# Mutations of an antibody Fv directed at the RsbRD N-terminal domain

The surface covered by the Fv comprised two helical stretches, their adjoining loops and an acidic C-terminal tail. It belonged to a bacterial target, RsbT co-antagonist protein RsbRD N-terminal domain-containing protein. All structures and binding outcomes were predicted by computer, and none was measured.

Target sequence: MNQKKFKKLFEEHRDKILEAWNKISDNDMRFIDGDIEKFLEKTSKLYQIPREIILRELDAVQKNIDEGIETDFASRLDPTE

Starting Fv: VH: QVQLVQSGAEVKKPGSSVKVSCKASGGKIVYSRISWVRQAPGQGLEWMGWINQFYGLLNYAQKFQGRVIITADESSNTAYMELNSLKSEDTAVYYCAKYAARPVPDEGGRKYEYTRIWGQGTMVTVSS VL: DIVLTQTPLSLPVSLGDQASISCRSSQSLETSDGIHFLHWYLQKPGQSPKLLIYKVSNLASGVPDRFSGSGSGTDFTLKISRVEAEDLGVYFCSQATRQGRETFGAGTKLELK

Predicted starting complex, target first:
């Protein structure tokens, strides 16, 4: 996942991003504005997950969109720690 | 929405093993935490463990540590629970389950409702 | 292990009654973020459990608003404002506070008088 691919994902599949990272607010989305580095910083802080894990999640979201499949991170309802 | 379909009922002898399958449709199982919960006849619910293969995470209840093996297979979109060294007290219905979320209208435009999707259950009877 | 104690174990009601079920935890379920991973399920005969309420007070998808949940720390309550026939069955509380490791209460059977 690079900046160009993320900007396209952000603009075309906003709902998929918000479904996968549902702690992101509308104000956060305005701040991010298609910038992958802002997205990684914001989500890593909100979820307390390393940036490389967020990147893997982004790659999975993109892959599943390309395959017409929902990516469901609802498993975060209960804690891992 | 995702559905979970489990393998059929089994009758086992003490000391043997059982492997129950849980096939997902409508979503990929490897991205989900798949939990295994059992219920003995007339009894309550007992958690056995969970797997989230995407993160490489696995967690077993202490009671089943050393006897239970939980796995997931991406190609078949199926999770498995294997219970070894079966005893008569292992007679139960075995369930797989996962959470699901959907967006709902709210101030700010994003609130998520959760539900839990359960397999239909697999009866495992352990008798001599 | 965190033990959940439900009371009552059996709750006879008439349709239209209010019902109240208690769940008490052997230790606090509050995490550092102030979140309680305390959930409620309904199981009807011959069916898989159904999530009703998650994290104390949030209604699960498709659950009517006659259901409500409250509590904090070690004491939690499920309420049904007006019992309907479809509400009959066994209610379980559960917790997943540490590492998503779950324990369940013994259940409360909601049944007609």
């Amino acid at each position: 996942m690079n900046q160009k691919k993320f900007k396209k994902l952000f603009e075309e599949h906003r709902d998929k991003i918000l479904e996968a990272w549902n702690k992101i607010s509308d104000n956060d989305m305005r701040f991010i504005d298609g910038d992958i580095e802002k997205f990684l910083e914001k989500t890593s802080k909100l979820y307390q997950i390393p940036r490389e894990i967020i990147l893997r999640e982004l790659d999975a979201v993109q892959k599943n969109i390309d395959e017409g499949i929902e990516t469901d991170f609802a498993s975060r309802l209960d804690p891992t720690e | 929405q995702v559905q979970l379909v489990q393998s059929g009922a089994e009758v086992k002898k003490p000391g043997s093993s059982v492997k129950v399958s849980c096939k997902a449709s409508g979503g990929k199982i490897v991205y989900s935490r798949i939990s295994w919960v059992r219920q003995a006849p007339g009894q309550g619910l007992e958690w056995m463990g969970w797997i989230n293969q995407f993160y490489g995470l696995l967690n077993y209840a202490q009671k089943f540590q050393g006897r239970v093996i939980i796995t997931a297979d991406e190609s078949s979109n199926t999770a498995y629970m294997e219970l070894n060294s079966l005893k008569s007290e292992d007679t139960a219905v075995y369930y797989c389950a996962k959470y699901a979320a959907r967006p709902v209208p709210d101030e700010g435009g994003r609130k998520y409702e959760y539900t839990r999707i359960w397999g239909q259950g697999t009866m495992v009877t352990v008798s001599s | 292990d965190i033990v959940l104690t439900q009371t009552p174990l059996s709750l006879p009601v008439s349709l239209g009654d209010q019902a109240s079920i208690s769940c008490r935890s052997s230790q606090s379920l509050e995490t550092s973020d102030g979140i309680h991973f305390l959930h409620w399920y309904l199981q009807k005969p011959g069916q898989s459990p159904k999530l009703l309420i998650y994290k104390v007070s949030n209604l699960a998808s498709g659950v009517p608003d006659r259901f409500s949940g409250s509590g904090s720390g070690t004491d939690f309550t499920l309420k049904i404002s007006r019992v309907e026939a479809e509400d009959l069955g066994v209610y379980f509380c559960s917790q997943a506070t540490r590492q998503g490791r779950e324990t369940f209460g013994a259940g409360t059977k909601l049944e007609l008088k």

Binder residues are marked HC (heavy chain) or LC (light chain) and numbered sequentially along each chain; unmarked residues belong to the target. Each candidate was made from, and compared with, the best design at that point, called the parent sequence.

## HC alanine 101 to arginine

Arginine replaced HC Ala101 in CDR-H3, which only grazed the target's Asp72 and Ala74. The variant's predicted grip on the target was tighter than before, and it became the parent sequence. The arginine packed against Glu19 and Ala74 and hydrogen-bonded to the Glu19 backbone. A long, positively charged hydrogen-bond donor probably suited these acidic surroundings.

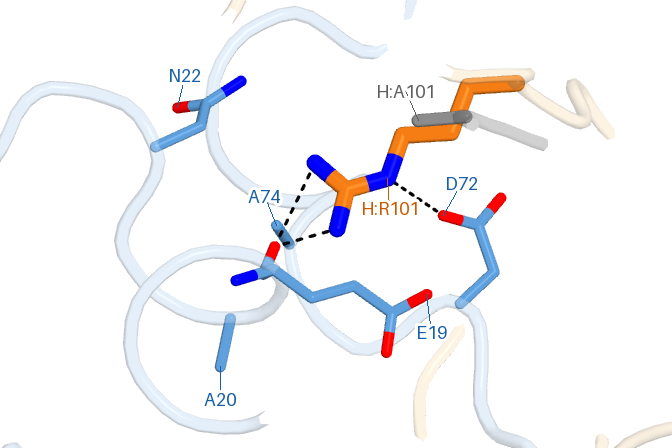
HC alanine 101 (gray) to arginine (orange), with target residues including Glu19, Asp72 and Ala74 in blue. Each close-up shows one of several predicted models, with close polar atoms joined by dashes; the text follows the consensus of the predictions, so the two can differ.

## HC arginine 101 to tryptophan, tyrosine 112 to leucine and tyrosine 114 to alanine; LC phenylalanine 37 to tryptophan

In CDR-H3, HC Arg101 and HC Tyr112 hydrogen-bonded to the Glu19 backbone, and HC Tyr114 brushed Asp78. LC Phe37 in CDR-L1 lay against Thr80 and Glu81. With all four replaced, the binder was expected to bind less avidly than the parent sequence, which was retained.

The pose shifted: HC Trp101 met Leu77, HC Leu112 met Glu19, LC Trp37 met Asp78 and Pro79, and HC Ala114 had no lasting partner. Losing both hydrogen bonds to Glu19 may have contributed.

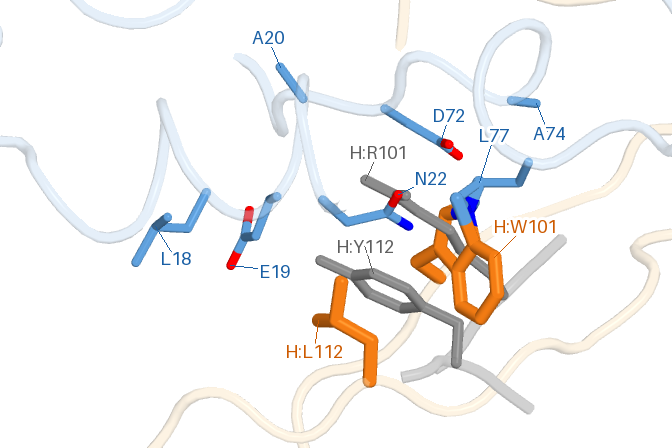
HC arginine 101 to tryptophan and tyrosine 112 to leucine, with target Glu19, Asn22 and Leu77.

## HC glycine 27 to aspartate

Aspartate replaced HC Gly27 in CDR-H1, which had no stable target contact. This candidate was about equal to the parent sequence in predicted binding and was not kept. The aspartate only skimmed Glu70 and Asp72. New packing on the tail may have offset losses elsewhere, including the salt bridge from HC Lys98 to Asp72.

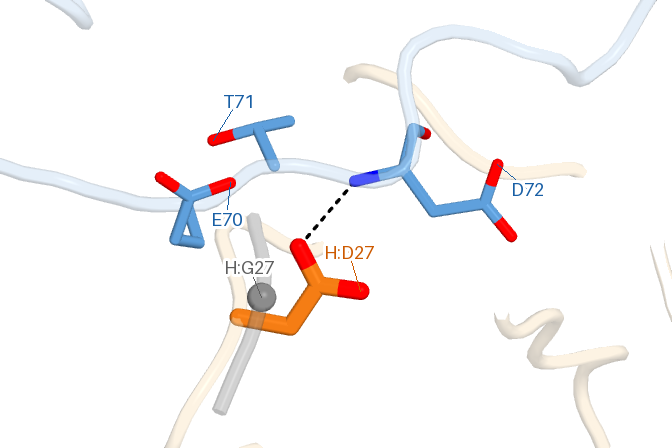
HC glycine 27 to aspartate, with target Glu70, Thr71 and Asp72.

## HC arginine 101 to glutamate

This mutation reversed the charge of HC Arg101, which contacted Glu19 and Ala74. The modelled bond with the target was weaker than in the parent sequence, so arginine stayed. Glutamate still touched Ala74 and hydrogen-bonded to Asn22, but lost Glu19. Its negative charge was probably unfavorable near the target's carboxylates.

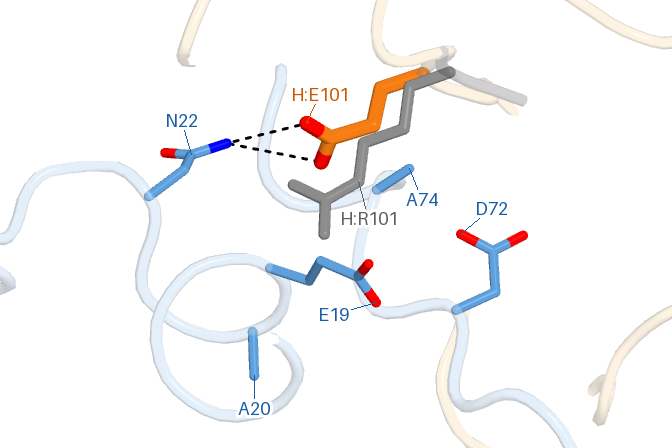
HC arginine 101 to glutamate, with target Glu19, Asn22 and Ala74.

## HC lysine 28 to serine, tyrosine 31 to phenylalanine and phenylalanine 54 to glycine; LC phenylalanine 37 to tyrosine

In CDR-H1, HC Lys28 paired with Glu67 and touched Ile69, while HC Tyr31 contacted Ala60, Asn64, Thr71 and Phe73. HC Phe54 in CDR-H2 covered Arg56, Glu57, Ala60 and Phe73, and LC Phe37 touched Thr80 and Glu81. The variant's computed grip was far looser than before, and it was discarded.

In a shifted pose, HC Phe31 took over the former partners of HC Phe54, and HC Gly54 kept only its backbone hydrogen bond to Arg56. HC Ser28 made glancing contacts, and LC Tyr37 met Asp78 and Pro79. The missing ring and salt bridge were plausible causes, but were not separated here.

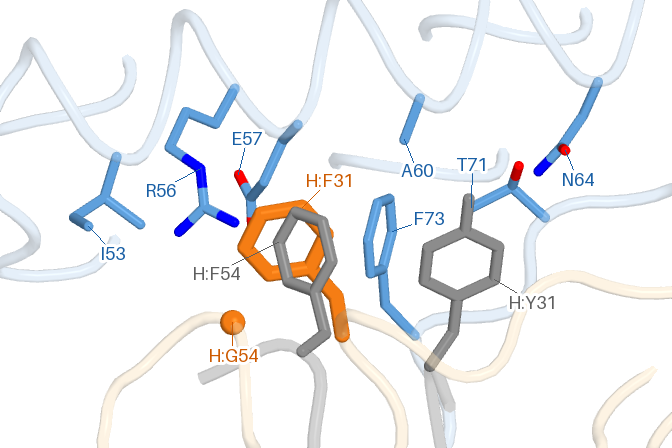
HC tyrosine 31 to phenylalanine and phenylalanine 54 to glycine, with target Arg56, Ala60 and Phe73.

## HC phenylalanine 54 to glycine; LC glycine 100 to serine

HC Phe54 rested on the patch around Ala60, and LC Gly100 in CDR-L3 shared a main-chain hydrogen bond with Glu81. The double mutant was expected to bind far less avidly than the parent sequence and was dropped. It could not be placed reliably on the target, so its contacts offered no explanation.

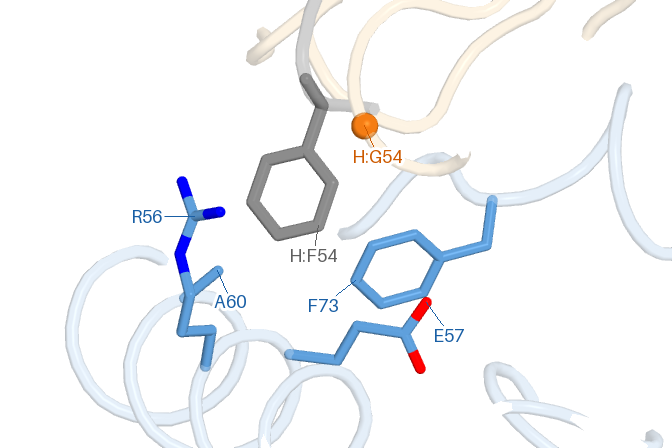
HC phenylalanine 54 to glycine, with target Arg56, Glu57, Ala60 and Phe73.

## HC phenylalanine 54 to glycine

This candidate removed only the HC Phe54 side chain, which lay against Arg56, Glu57, Ala60 and Phe73. It was predicted to be a far weaker binder than the parent sequence and was rejected. No dependable pose emerged. The single mutation thus sufficed for a large loss, suggesting that the ring anchored CDR-H2, although glycine may also have loosened the loop.

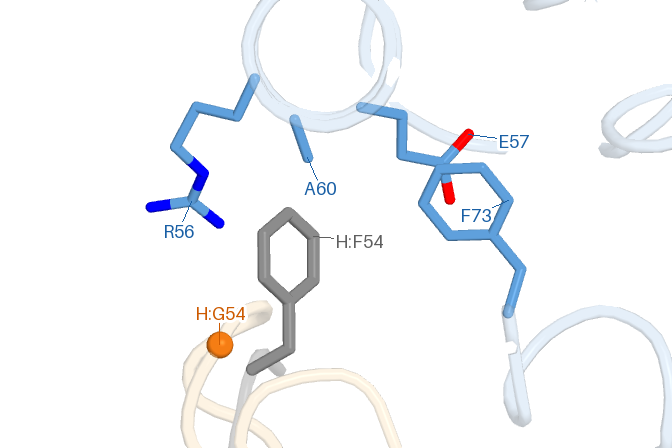
HC phenylalanine 54 to glycine, shown with target Arg56, Glu57, Ala60 and Phe73.

## HC arginine 101 to leucine

Leucine replaced HC Arg101, which touched Ala74 and hydrogen-bonded to the Glu19 backbone. The computed association was weaker than in the parent sequence, which again stood. Leucine kept Ala74 and bonded to Asp72 through its own backbone, but lost Glu19. Nonpolar bulk apparently could not replace arginine's reach, charge and hydrogen bonding.

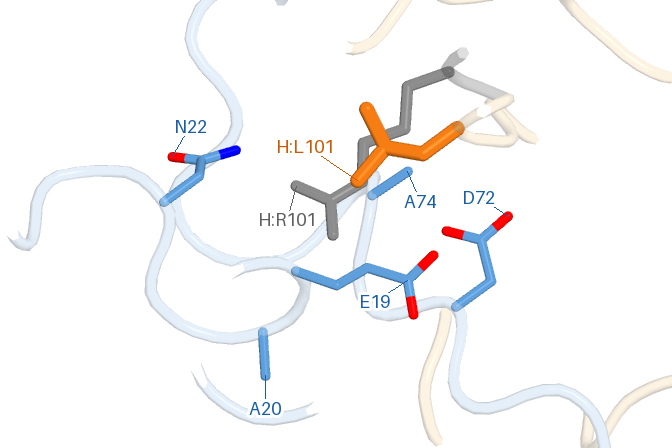
HC arginine 101 to leucine, with target Glu19, Asp72 and Ala74.

## LC threonine 97 to isoleucine

Isoleucine replaced LC Thr97 in CDR-L3, which lightly touched Glu81. The predicted grip was neither appreciably tighter nor looser, and threonine was retained. Isoleucine found no steady partner, suggesting that this side chain contributed little to the interface.

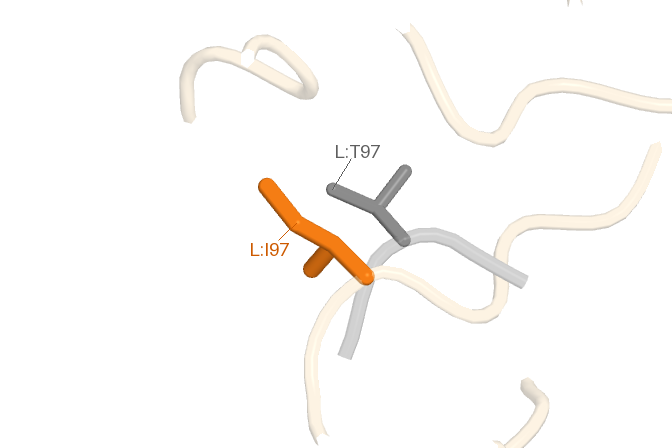
LC threonine 97 to isoleucine, with no target residue close enough to draw.

## HC glycine 26 to lysine

Lysine replaced HC Gly26 in CDR-H1, which made no persistent target contact. The candidate was expected to bind about as avidly as the parent sequence and was not adopted. Lysine also failed to engage the target, so positive charge without a partner seemed to offer little.

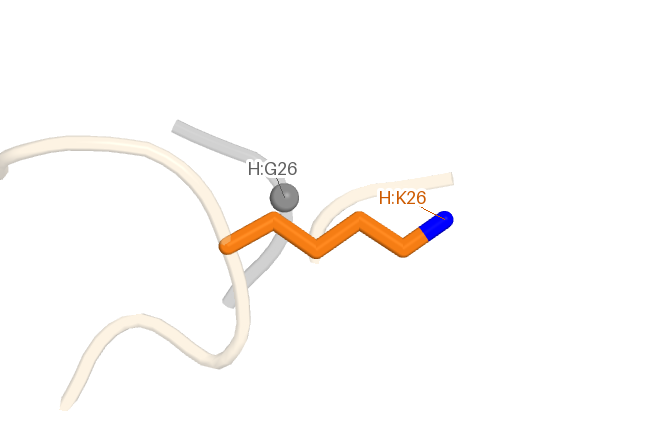
HC glycine 26 to lysine, with no target residue near enough to show.

## HC proline 103 to leucine; LC alanine 96 to tryptophan

HC Pro103 in CDR-H3 had no stable contact, and LC Ala96 in CDR-L3 grazed Thr80 and Glu81. With both mutations, the modelled bond with the target was stronger than in the parent sequence, and both were carried forward.

HC Leu103 packed against Asp15, Leu18 and Glu19, with its backbone hydrogen-bonded to Glu19, while LC Trp96 lay on Asp78 and Pro79. The larger hydrophobic side chains probably covered underused surface, though their individual shares were unknown.

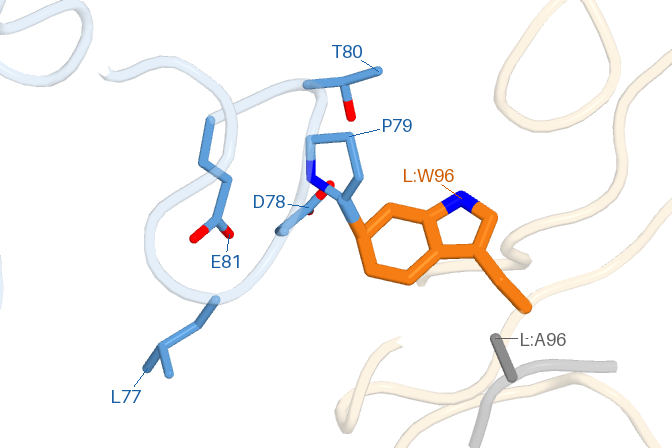
LC alanine 96 to tryptophan, with target Leu77 through Glu81.

## HC phenylalanine 54 to glycine and alanine 100 to lysine

HC Phe54 still covered the Ala60 patch, and HC Ala100 in CDR-H3 brushed Asp72. This variant was a weaker predicted binder than the parent sequence and was set aside. HC Lys100 packed against Asp72, whereas HC Gly54 merely skimmed Ile53. Given the earlier single mutation, loss of the ring was the likelier cause.

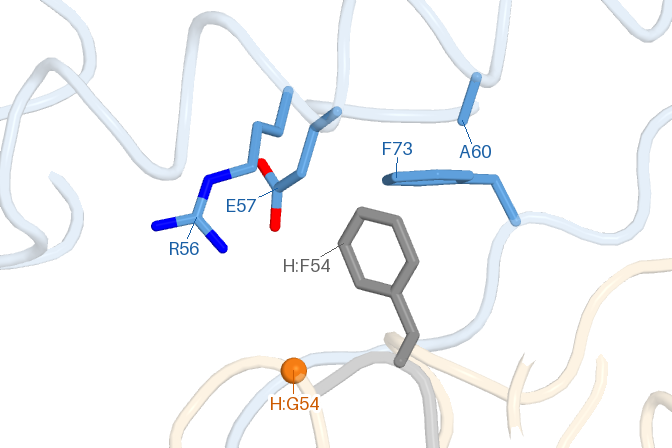
HC phenylalanine 54 to glycine, alongside target Arg56, Glu57, Ala60 and Phe73.

## HC arginine 33 to asparagine, phenylalanine 54 to threonine and arginine 110 to serine; LC tyrosine 54 to threonine

HC Arg33 in CDR-H1 contacted Ser75 and the Arg76 backbone, and HC Phe54 occupied the Ala60 patch. HC Arg110 in CDR-H3 engaged Leu18 and Ile24 and formed a salt bridge with Asp26, while framework residue LC Tyr54 grazed Thr80. The variant's predicted hold was far looser than before, and none of the mutations was kept.

HC Asn33 hydrogen-bonded to the Ser75 backbone, HC Thr54 scarcely reached Arg56, and HC Ser110 and LC Thr54 had no steady partners. Shorter side chains probably weakened several sites at once.

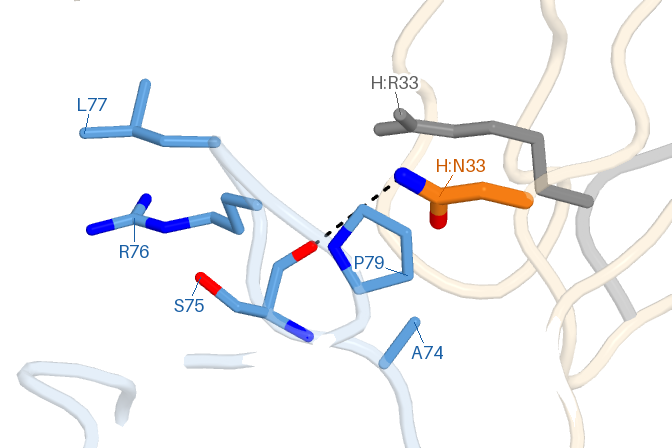
HC arginine 33 to asparagine, with target Ser75, Arg76 and Leu77.

## HC alanine 100 to arginine

Arginine replaced HC Ala100, which made only marginal contact with Asp72. The binder was expected to bind more avidly than the parent sequence and succeeded it. HC Arg100 formed a salt bridge with Glu70, and packing appeared between HC Val2 and Glu70 and between HC Tyr31 and Phe73. Here the added charge reached a carboxylate, which probably explained the gain.

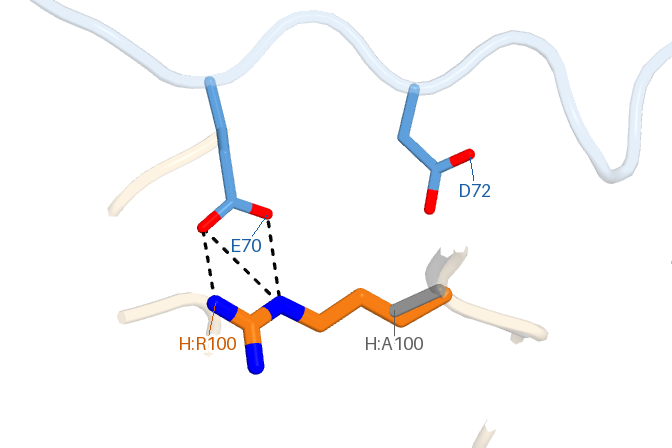
HC alanine 100 to arginine, with target Glu70 and Asp72.

## HC serine 32 to tyrosine and asparagine 52 to leucine; LC phenylalanine 37 to alanine and arginine 98 to asparagine

HC Ser32 in CDR-H1 brushed Asp72 and Ser75, and HC Asn52 in CDR-H2 hydrogen-bonded to the Ser75 backbone. LC Phe37 touched Asp78, and LC Arg98 in CDR-L3 formed salt bridges with Asp78 and Glu81. The candidate was computed to be a stronger binder than the parent sequence, and all four mutations were retained.

HC Leu52 packed against Arg76 and HC Tyr32 grazed Asp72, but both LC positions lost their contacts. The leucine packing may have helped, but it was not isolated, and the contacts did not readily explain the gain.

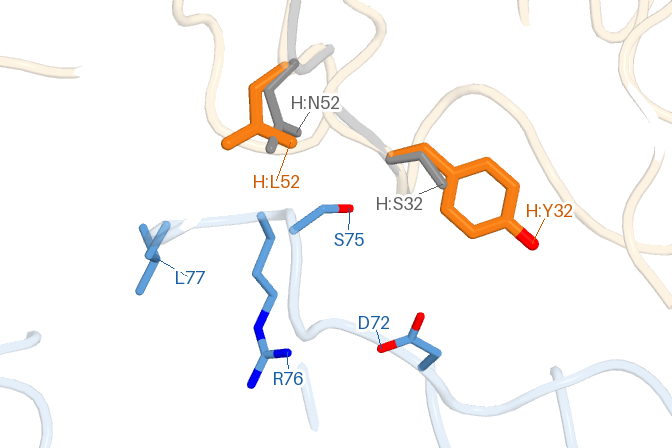
HC asparagine 52 to leucine and serine 32 to tyrosine, with target Asp72, Ser75 and Arg76.

## HC leucine 52 to tryptophan

Tryptophan replaced HC Leu52, which lay against Arg76. The predicted interaction was about as strong as in the parent sequence, so leucine remained. Tryptophan covered both Ser75 and Arg76, but HC Arg33 lost its hydrogen bonds to the Arg76 and Leu77 backbone. These effects may have cancelled.

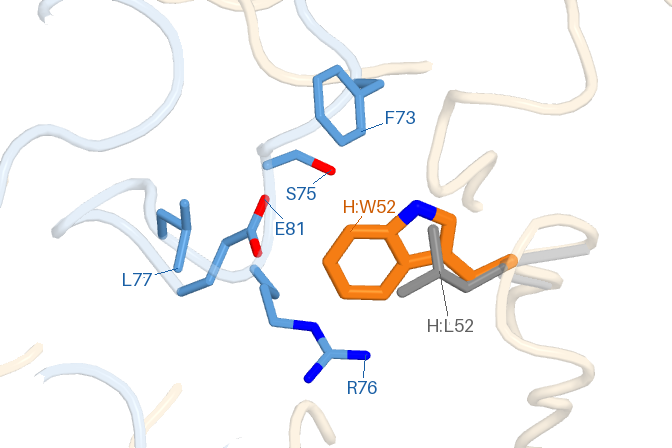
HC leucine 52 to tryptophan, with target Ser75, Arg76 and Leu77.

## HC tyrosine 31 to phenylalanine, phenylalanine 54 to glycine and tyrosine 112 to phenylalanine; LC tryptophan 96 to isoleucine

HC Tyr31 contacted Ala60, Asn64 and Phe73, and HC Phe54 covered Arg56, Glu57 and Ala60. HC Tyr112 touched Asn22 and hydrogen-bonded to the Leu18 backbone, while LC Trp96 rested on Pro79. The variant's modelled grip was far looser than before, and the parent sequence was kept.

HC Phe31 again moved onto the vacated patch, which HC Gly54 hardly touched. HC Phe112 kept only Asn22, and LC Ile96 had no stable contact. These losses probably compounded the removal of HC Phe54.

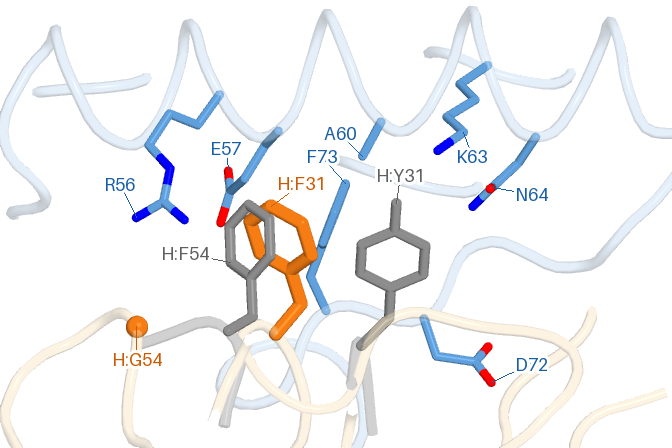
HC tyrosine 31 to phenylalanine and phenylalanine 54 to glycine, with target Arg56, Ala60, Asn64 and Phe73.

## The resulting design and the target's preferences

The best design overall was predicted to bind far more strongly than the starting Fv. Its HC mutations were serine 32 to tyrosine, asparagine 52 to leucine, alanines 100 and 101 to arginine, and proline 103 to leucine. Its LC mutations were phenylalanine 37 to alanine, alanine 96 to tryptophan and arginine 98 to asparagine.

Final Fv: VH: QVQLVQSGAEVKKPGSSVKVSCKASGGKIVYYRISWVRQAPGQGLEWMGWILQFYGLLNYAQKFQGRVIITADESSNTAYMELNSLKSEDTAVYYCAKYRRRLVPDEGGRKYEYTRIWGQGTMVTVSS VL: DIVLTQTPLSLPVSLGDQASISCRSSQSLETSDGIHALHWYLQKPGQSPKLLIYKVSNLASGVPDRFSGSGSGTDFTLKISRVEAEDLGVYFCSQWTNQGRETFGAGTKLELK

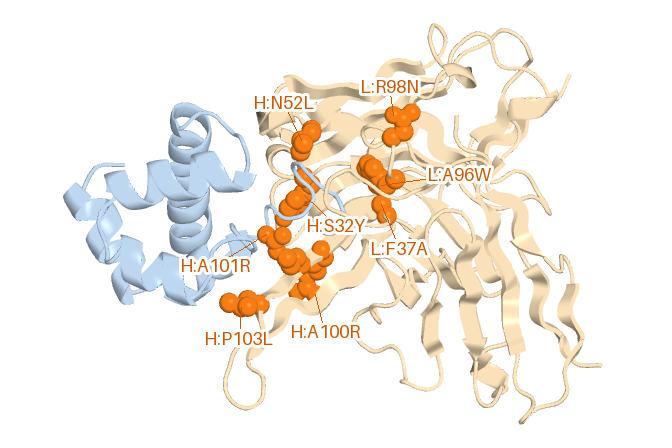
The final complex, with the target pale blue, the binder pale orange and mutated side chains as orange spheres.

The predictions favored an aromatic ring at HC 54, against Arg56, Glu57 and Ala60, and arginines at HC 100 and HC 101, reaching Glu70 and the Glu19 backbone. Single mutations supported all three choices. Hydrophobic side chains at HC 103 near Leu18, LC 96 on Pro79 and HC 52 on Arg76 were favored as parts of combinations. HC Lys28, HC Tyr31, HC Arg33, HC Arg110 and HC Tyr112 added packing and polar contacts, but were never mutated alone.

The predictions disfavored glycine at HC 54, glutamate or leucine at HC 101, and shortening several HC contact residues together. Mutations at the fringe and extra bulk at HC 52 brought no benefit, and added positive charge appeared useful only where it reached a partner on the target.